# Changing an antibody against mouse Mediator subunit 31

The antibody Fv described here covered a mostly helical surface of mouse Mediator of RNA polymerase II transcription subunit 31, where a phenylalanine and several tyrosines lay among acidic and basic side chains.

Target: AAAVAMETDDAGNRLRFQLELEFVQCLANPNYLNFLAQRGYFKDKAFVNYLKYLLYWKEPEYAKYLKYPQCLHMLELLQYEHFRKELVNAQCAKFIDEQQILHWQHYSRKRVRLQQALAEQQQQNNTAGK

Starting Fv: VH: QVQLQESGPGLVKPSETLSLTCTVSGFSDDFYKWHWVRQAPGKGLEWLGVIRYDGSTTYNTPFTSRLTISVDTSKNQFSLKLSSVTAADTAVYYCARSYHSGITHWGQGTLVTVSS VL: EIVLTQSPDFQSVTPKEKVTITCRASQSDSAYFHWYQQKPDQSPKLLIKHTDILASGIPSRFSGSGSGTDFTLTINSLEAEDAATYYCQQGKGSIFTFGQGTKLEIK

A model of the two together, with the target as the first chain:
Amino acid sequence: AAAVAMETDDAGNRLRFQLELEFVQCLANPNYLNFLAQRGYFKDKAFVNYLKYLLYWKEPEYAKYLKYPQCLHMLELLQYEHFRKELVNAQCAKFIDEQQILHWQHYSRKRVRLQQALAEQQQQNNTAGK
Amino acid sequence: QVQLQESGPGLVKPSETLSLTCTVSGFSDDFYKWHWVRQAPGKGLEWLGVIRYDGSTTYNTPFTSRLTISVDTSKNQFSLKLSSVTAADTAVYYCARSYHSGITHWGQGTLVTVSS
Amino acid sequence: EIVLTQSPDFQSVTPKEKVTITCRASQSDSAYFHWYQQKPDQSPKLLIKHTDILASGIPSRFSGSGSGTDFTLTINSLEAEDAATYYCQQGKGSIFTFGQGTKLEIK
Repeated sequence: AAAVAMETDDAGNRLRFQLELEFVQCLANPNYLNFLAQRGYFKDKAFVNYLKYLLYWKEPEYAKYLKYPQCLHMLELLQYEHFRKELVNAQCAKFIDEQQILHWQHYSRKRVRLQQALAEQQQQNNTAGK
Repeated sequence: QVQLQESGPGLVKPSETLSLTCTVSGFSDDFYKWHWVRQAPGKGLEWLGVIRYDGSTTYNTPFTSRLTISVDTSKNQFSLKLSSVTAADTAVYYCARSYHSGITHWGQGTLVTVSS
Repeated sequence: EIVLTQSPDFQSVTPKEKVTITCRASQSDSAYFHWYQQKPDQSPKLLIKHTDILASGIPSRFSGSGSGTDFTLTINSLEAEDAATYYCQQGKGSIFTFGQGTKLEIK
């Protein structure tokens, strides 16, 4: 009983890690994204907050486990309400699946990296009014 | 439940290197991160830096020139070296483990006094 | 640069009363925001994770909330053992920042 109690805390963390690893990679599948959109998941505030929570998979110590790292690009796009709304349209999912929307990947990743770099940068830019 | 314990000299002379080791109950899962945090007497918590299982680090900006954090997974230890110390480095030093973005467990803390 | 500013710095409170501590983040993501409790001569411990989720073993009188850049820790009926210093923290991009602390005393 005591050994199980100690393993339950770390075992619970391992199970959560594995379940989230599997889920975050499912976001690479445009048909799954369309399914989620059509079922109303992206209108649920709690689910959108959970997508924000999952952004930690972008950190190198977590990203190394991804078999489908393109899921990170989809997760970044899912942070934008416009993208979530477009996913209801099955043509959007088909376009993503067929063409690997390079424009969205490049633009969205570049914008996010720039915003993160500005937030993290030592503040030699941090003068009055900035 | 993970356990962390700091060890090292409690007194360090100015201009010398403060060296501490954290012994952990295990590195069984490599998705945890390992931190050093300090607290000067009567003051708040100050984050120093983090090391990952693979040895990669991120340091708080004021410490980047003086701080080295290392890990030895075979000994279940990670370590801190802070060079060129002054009286301002007198503090209780904690080692800690994080998951996602928050600290899940803290060591007991060890007081290091910088004094001649 | 991320700065966390807590308010108040100090508060003296009667047992059984409601206590509110605030933390304002210069930039914020509620998924990366946490609260810690540090009793005198003890290590800090995780109190609330991800803005509003109680850590394991934390009494239900504690709660957290947040909106935009403003985050709140609430103790709904203060107990004597809650006398401690409370810290907010944000950990994004593997960079951790702590607020300056709020010390609670019992009258």

All structures and outcomes were computed, not measured. HC and LC mark the antibody's heavy and light chains, each numbered sequentially; residues without a chain label belong to the target. The starting Fv served as the current lead until outperformed.

1. Changing HC threonine 57 to alanine, LC serine 30 to isoleucine and LC isoleucine 53 to glutamine was predicted to be harmless. The pose shifted, but none of these positions steadily touched the target before or after.

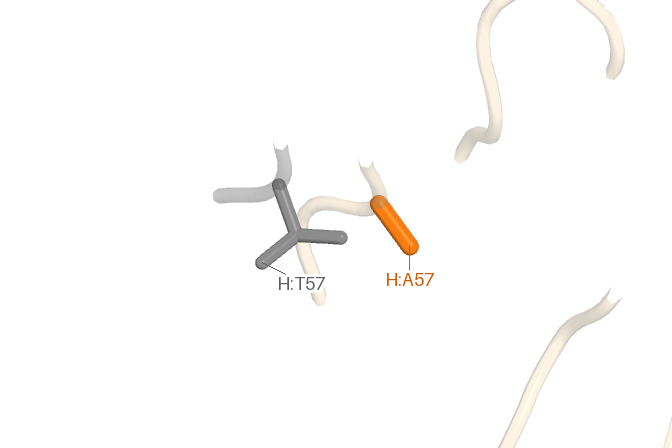
HC threonine 57 to alanine, old side chain gray and new orange, with no target residue (blue in other close-ups) near enough to draw. Only one of the repeated predictions is pictured each time, with dashes for its possible hydrogen bonds; only those that persist from model to model count as bonds in the text.

2. With HC aspartate 30 to phenylalanine, HC tyrosine 99 to valine and LC isoleucine 95 to lysine, the design scored far below the current lead. HC Asp30 had bonded to Lys64 and Tyr65, while HC Tyr99 had rested against Arg16 and Phe17. Losing either side chain might have mattered, but the new pose was too uncertain to tell.

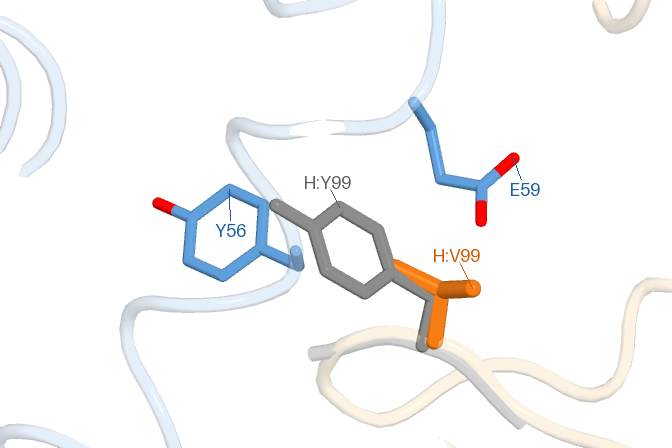
HC tyrosine 99 to valine near Tyr56 and Glu59, with the old binder overlaid on the new pose.

3. Changing HC phenylalanine 31 to isoleucine and HC tyrosine 32 to arginine was predicted to impair binding severely. These CDR-H1 rings had covered Asn13, Arg14, Phe17 and Tyr62. No reliable pose emerged, so lost packing remained only a plausible explanation.

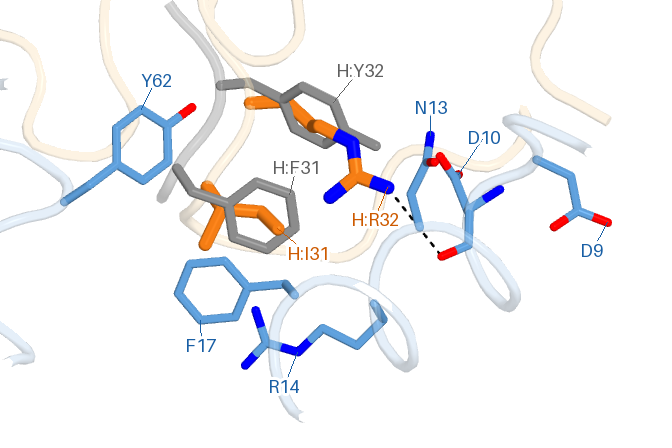
HC phenylalanine 31 to isoleucine and HC tyrosine 32 to arginine near Asn13, Phe17 and Tyr62.

4. The design combining HC aspartate 29 to glutamate, HC phenylalanine 31 to glutamine and HC tyrosine 32 to leucine slightly underperformed in silico. HC Glu29 kept the Arg14 salt bridge and HC Gln31 still met Phe17, but these positions lost their hold on Tyr62 and Asn13. The pose shifted, and salt bridges from HC Lys33 to Glu59 and HC Arg52 to Glu61 disappeared.

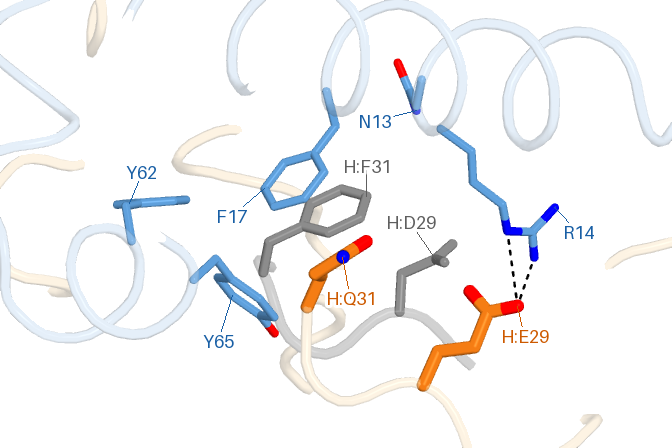
HC phenylalanine 31 to glutamine and HC aspartate 29 to glutamate near Arg14, Phe17 and Tyr65.

5. With HC histidine 100 to proline and HC serine 101 to arginine, the modelled interaction got stronger, and this design became the current lead. The proline gave up a hydrogen bond to the Tyr53 backbone but nestled among Tyr53, Tyr56 and Tyr62. The arginine reached Tyr56 and Glu59, where serine had made no lasting contact. A stiffer CDR-H3, a positive charge beside Glu59, or both may have helped.

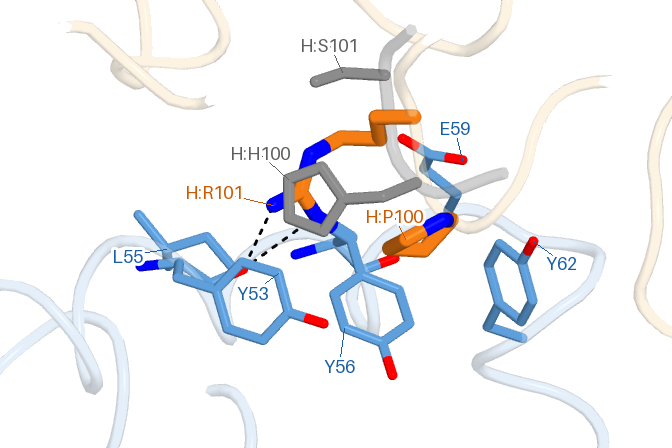
HC histidine 100 to proline and HC serine 101 to arginine near Tyr53, Tyr56, Glu59 and Tyr62.

6. Changing HC tyrosine 99 to phenylalanine and HC threonine 104 to aspartate left the design level with the current lead. The ring lost its hydrogen bond to the Phe17 backbone but kept its packing. HC Asp104 gained a hydrogen bond to Asn13, perhaps offset by repulsion from Asp9.

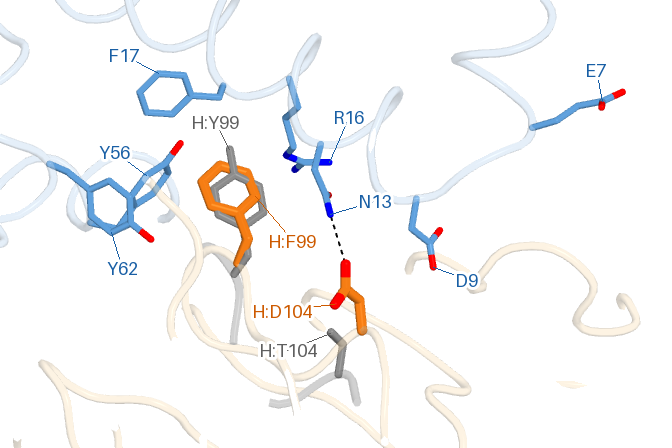
HC tyrosine 99 to phenylalanine and HC threonine 104 to aspartate near Asp9, Asn13 and Phe17.

7. Together, HC aspartate 29 to glutamate, LC alanine 31 to valine and LC threonine 51 to valine were predicted to be harmless. The glutamate kept Arg14 while avoiding the like charge of Asp10, and LC Val31 added contact with Tyr53, without evident net benefit. LC position 51 stayed off the interface.

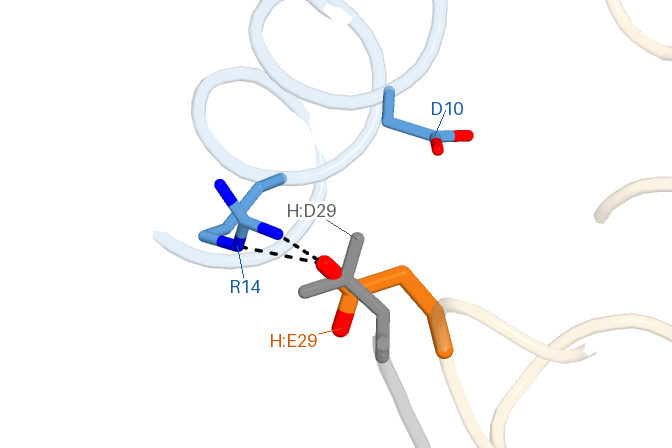
HC aspartate 29 to glutamate near Asp10 and Arg14.

8. With HC arginine 101 to tyrosine and LC serine 56 to tyrosine, the design scored about the same as the current lead. HC Tyr101 exchanged Glu59 contact for hydrogen bonds to the Tyr53 and Tyr56 backbones, and LC Tyr56 reached Met6. Packing lost elsewhere may have balanced these gains.

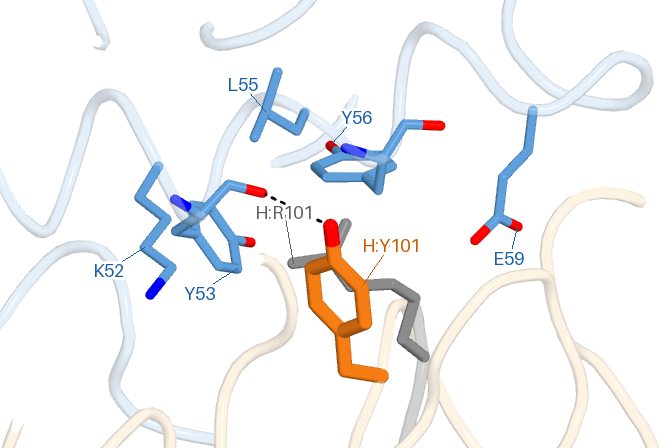
HC arginine 101 to tyrosine near Tyr53, Tyr56 and Glu59.

9. Pairing HC aspartate 29 to glutamate with LC phenylalanine 96 to tryptophan was predicted to improve binding, and both were carried forward. The glutamate again held Arg14 and avoided Asp10, which gained a hydrogen bond from HC Ser28. Yet design 7 had shared those features, and neither ring at LC 96 steadily touched the target, so contacts did not explain the gain.

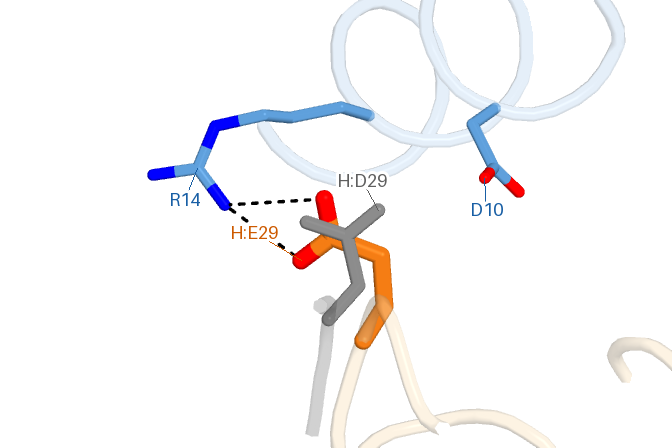
HC aspartate 29 to glutamate beside Asp10 and Arg14.

10. After HC aspartate 30 to valine, HC lysine 33 to leucine and HC arginine 101 to threonine, the modelled interaction got weaker. The lysine's salt bridges to Glu59 and Glu61 vanished, as did the arginine's to Glu59 and the aspartate's hydrogen bond to Tyr65. Removing positive charge from an acidic patch was a likely cause, though not isolated.

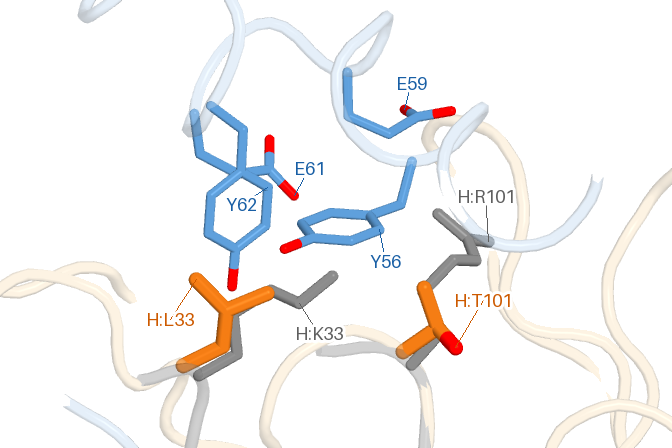
HC lysine 33 to leucine and HC arginine 101 to threonine near Glu59 and Glu61.

11. Combining HC tyrosine 99 to phenylalanine with LC lysine 92 to glutamate was predicted to be harmful. The ring still lay against Asn13, Phe17 and Tyr62, and had been tolerated in design 6. That suggested an indirect effect of LC Glu92, which itself made no lasting contact. Elsewhere, HC Glu29 approached the like-charged Asp10.

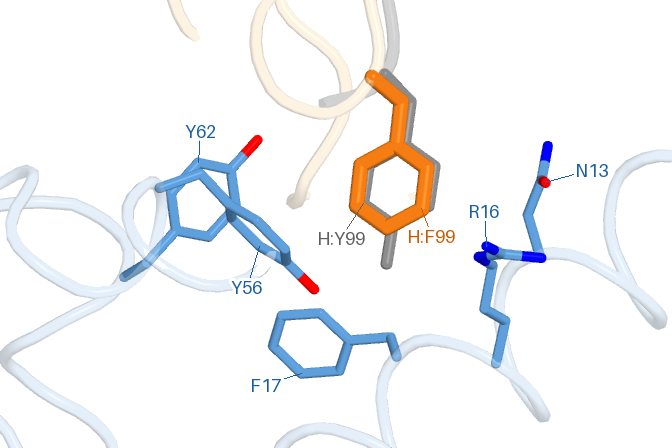
HC tyrosine 99 to phenylalanine near Asn13, Phe17 and Tyr62.

12. Changing HC aspartate 30 to glycine and HC glycine 102 to glutamate left predicted binding essentially unchanged. The hydrogen bond to Tyr65 went, while HC Glu102 formed a salt bridge with Arg16. These effects may have cancelled, or both may have been small.

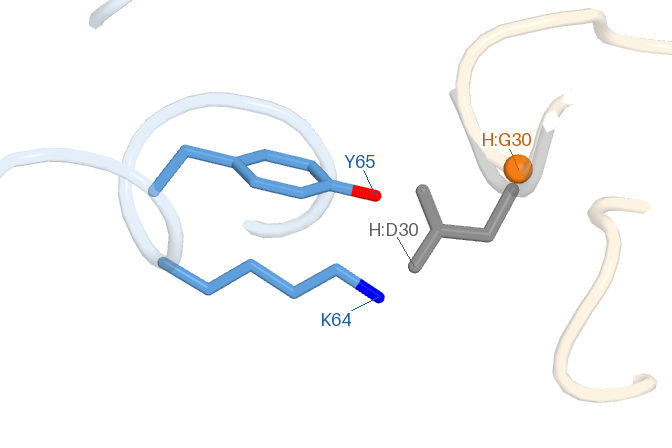
HC aspartate 30 to glycine near Lys64 and Tyr65.

13. With HC aspartate 54 to serine, HC threonine 104 to aspartate and LC serine 30 to isoleucine, the design scored slightly above the current lead and replaced it. HC Asp104 only grazed Asn13, and the other two positions stayed off the interface. LC Asp29 newly leaned on Lys52, but the gain could not be traced to one change.

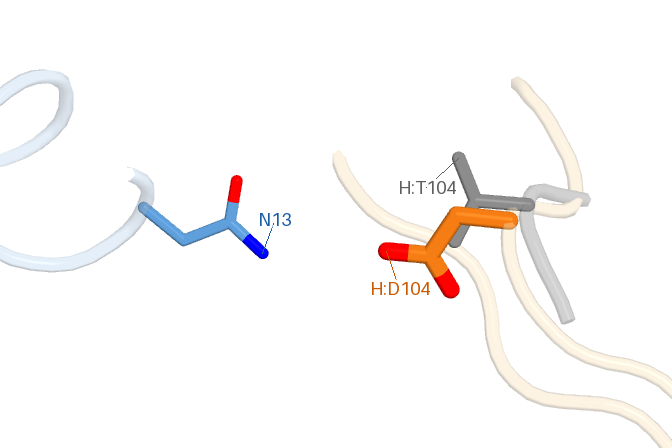
HC threonine 104 to aspartate near Asn13.

14. Changing HC glutamate 29 to aspartate, HC phenylalanine 31 to methionine and LC histidine 50 to methionine was predicted to be harmless. The shorter acid still paired with Arg14, and LC Met50 took over the contact with Tyr53. HC Met31 retained Asn13, Phe17 and the backbone hydrogen bond to Tyr62, suggesting that a flexible hydrophobic chain could replace the ring.

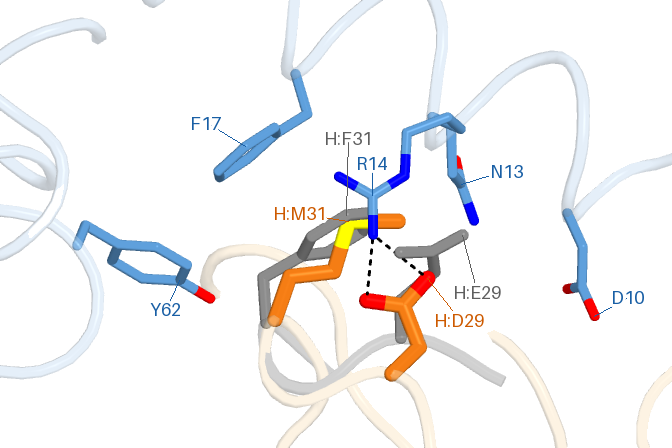
HC phenylalanine 31 to methionine and HC glutamate 29 to aspartate near Asn13, Arg14 and Phe17.

15. The design carrying HC tyrosine 99 to lysine and LC tyrosine 32 to leucine greatly underperformed in silico. In a shifted pose, the lysine left Phe17 and Tyr62 and bonded to Asn13 and the Glu7 backbone. The leucine kept contact with Tyr53 but lost the Tyr56 packing and the hydrogen bonds to both residues' backbones. Either missing ring could have been responsible.

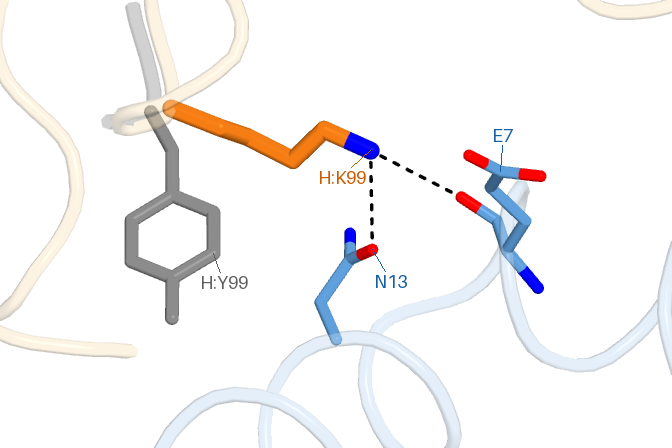
HC tyrosine 99 to lysine near Glu7 and Asn13, with the old binder overlaid on the new pose.

16. With HC aspartate 30 to glycine, HC tyrosine 99 to phenylalanine and HC arginine 101 to lysine, the modelled interaction held steady. Phenylalanine preserved the ring packing, and lysine the Glu59 salt bridge. Glycine gave up the bonds to Lys64 and Tyr65, which therefore seemed dispensable.

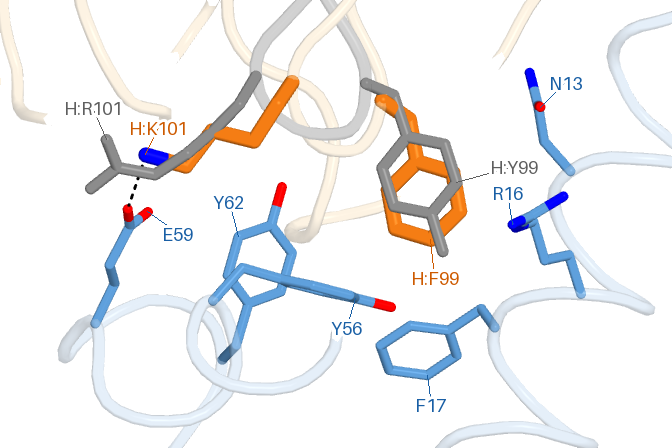
HC tyrosine 99 to phenylalanine and HC arginine 101 to lysine near Phe17, Tyr56 and Glu59.

17. A design with HC tyrosine 99 to phenylalanine, LC aspartate 52 to asparagine and LC isoleucine 95 to proline scored on a par with the current lead. Neither LC position engaged the target, and the ring now only brushed Asn13 and Arg16. The contacts did not explain why this looser packing was tolerated.

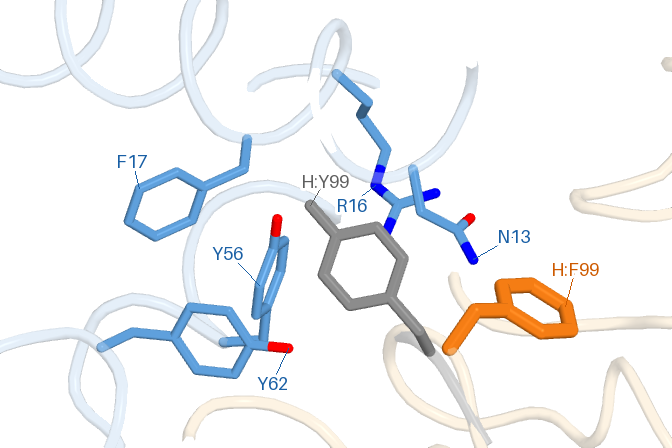
HC tyrosine 99 to phenylalanine near Asn13, Arg16 and Phe17.

Design 13 was the best overall and scored far above the start. It carried HC Pro100 and HC Arg101 from design 5, HC Glu29 and LC Trp96 from design 9, and its own HC Ser54, HC Asp104 and LC Ile30.

Final Fv: VH: QVQLQESGPGLVKPSETLSLTCTVSGFSEDFYKWHWVRQAPGKGLEWLGVIRYSGSTTYNTPFTSRLTISVDTSKNQFSLKLSSVTAADTAVYYCARSYPRGIDHWGQGTLVTVSS VL: EIVLTQSPDFQSVTPKEKVTITCRASQSDIAYFHWYQQKPDQSPKLLIKHTDILASGIPSRFSGSGSGTDFTLTINSLEAEDAATYYCQQGKGSIWTFGQGTKLEIK

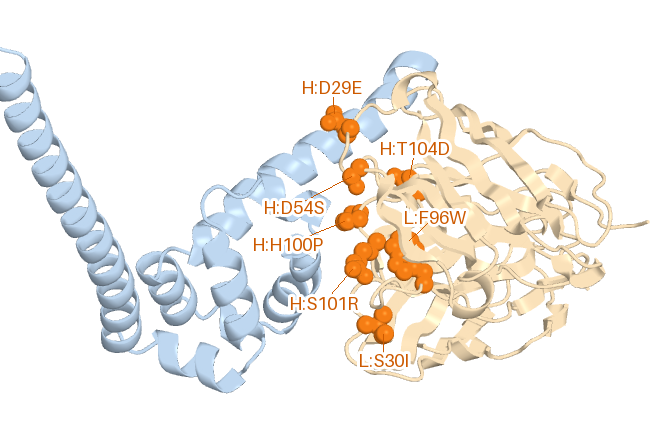
The final complex, target pale blue and binder pale orange, with side chains that differ from the start as orange spheres.

The predictions favored hydrophobic cover for the target's rings: phenylalanine or methionine at HC 31 and tyrosine or phenylalanine at HC 99 around Phe17 and Tyr62, with HC Pro100 and LC Tyr32 against Tyr53 and Tyr56. Around that core they favored complementary charges, with an acid at HC 29 for Arg14, HC Arg97 for Asp10, and HC Lys33 and HC Arg52 for the Glu59 and Glu61 patch. HC 101 accepted arginine, lysine or tyrosine, and HC 30 could do without its acid.

Although changes always came in groups, the predictions argued against nonaromatic residues at HC 99, replacing the rings at HC 31 and HC 32 together, and stripping the positive charges that faced Glu59 and Glu61.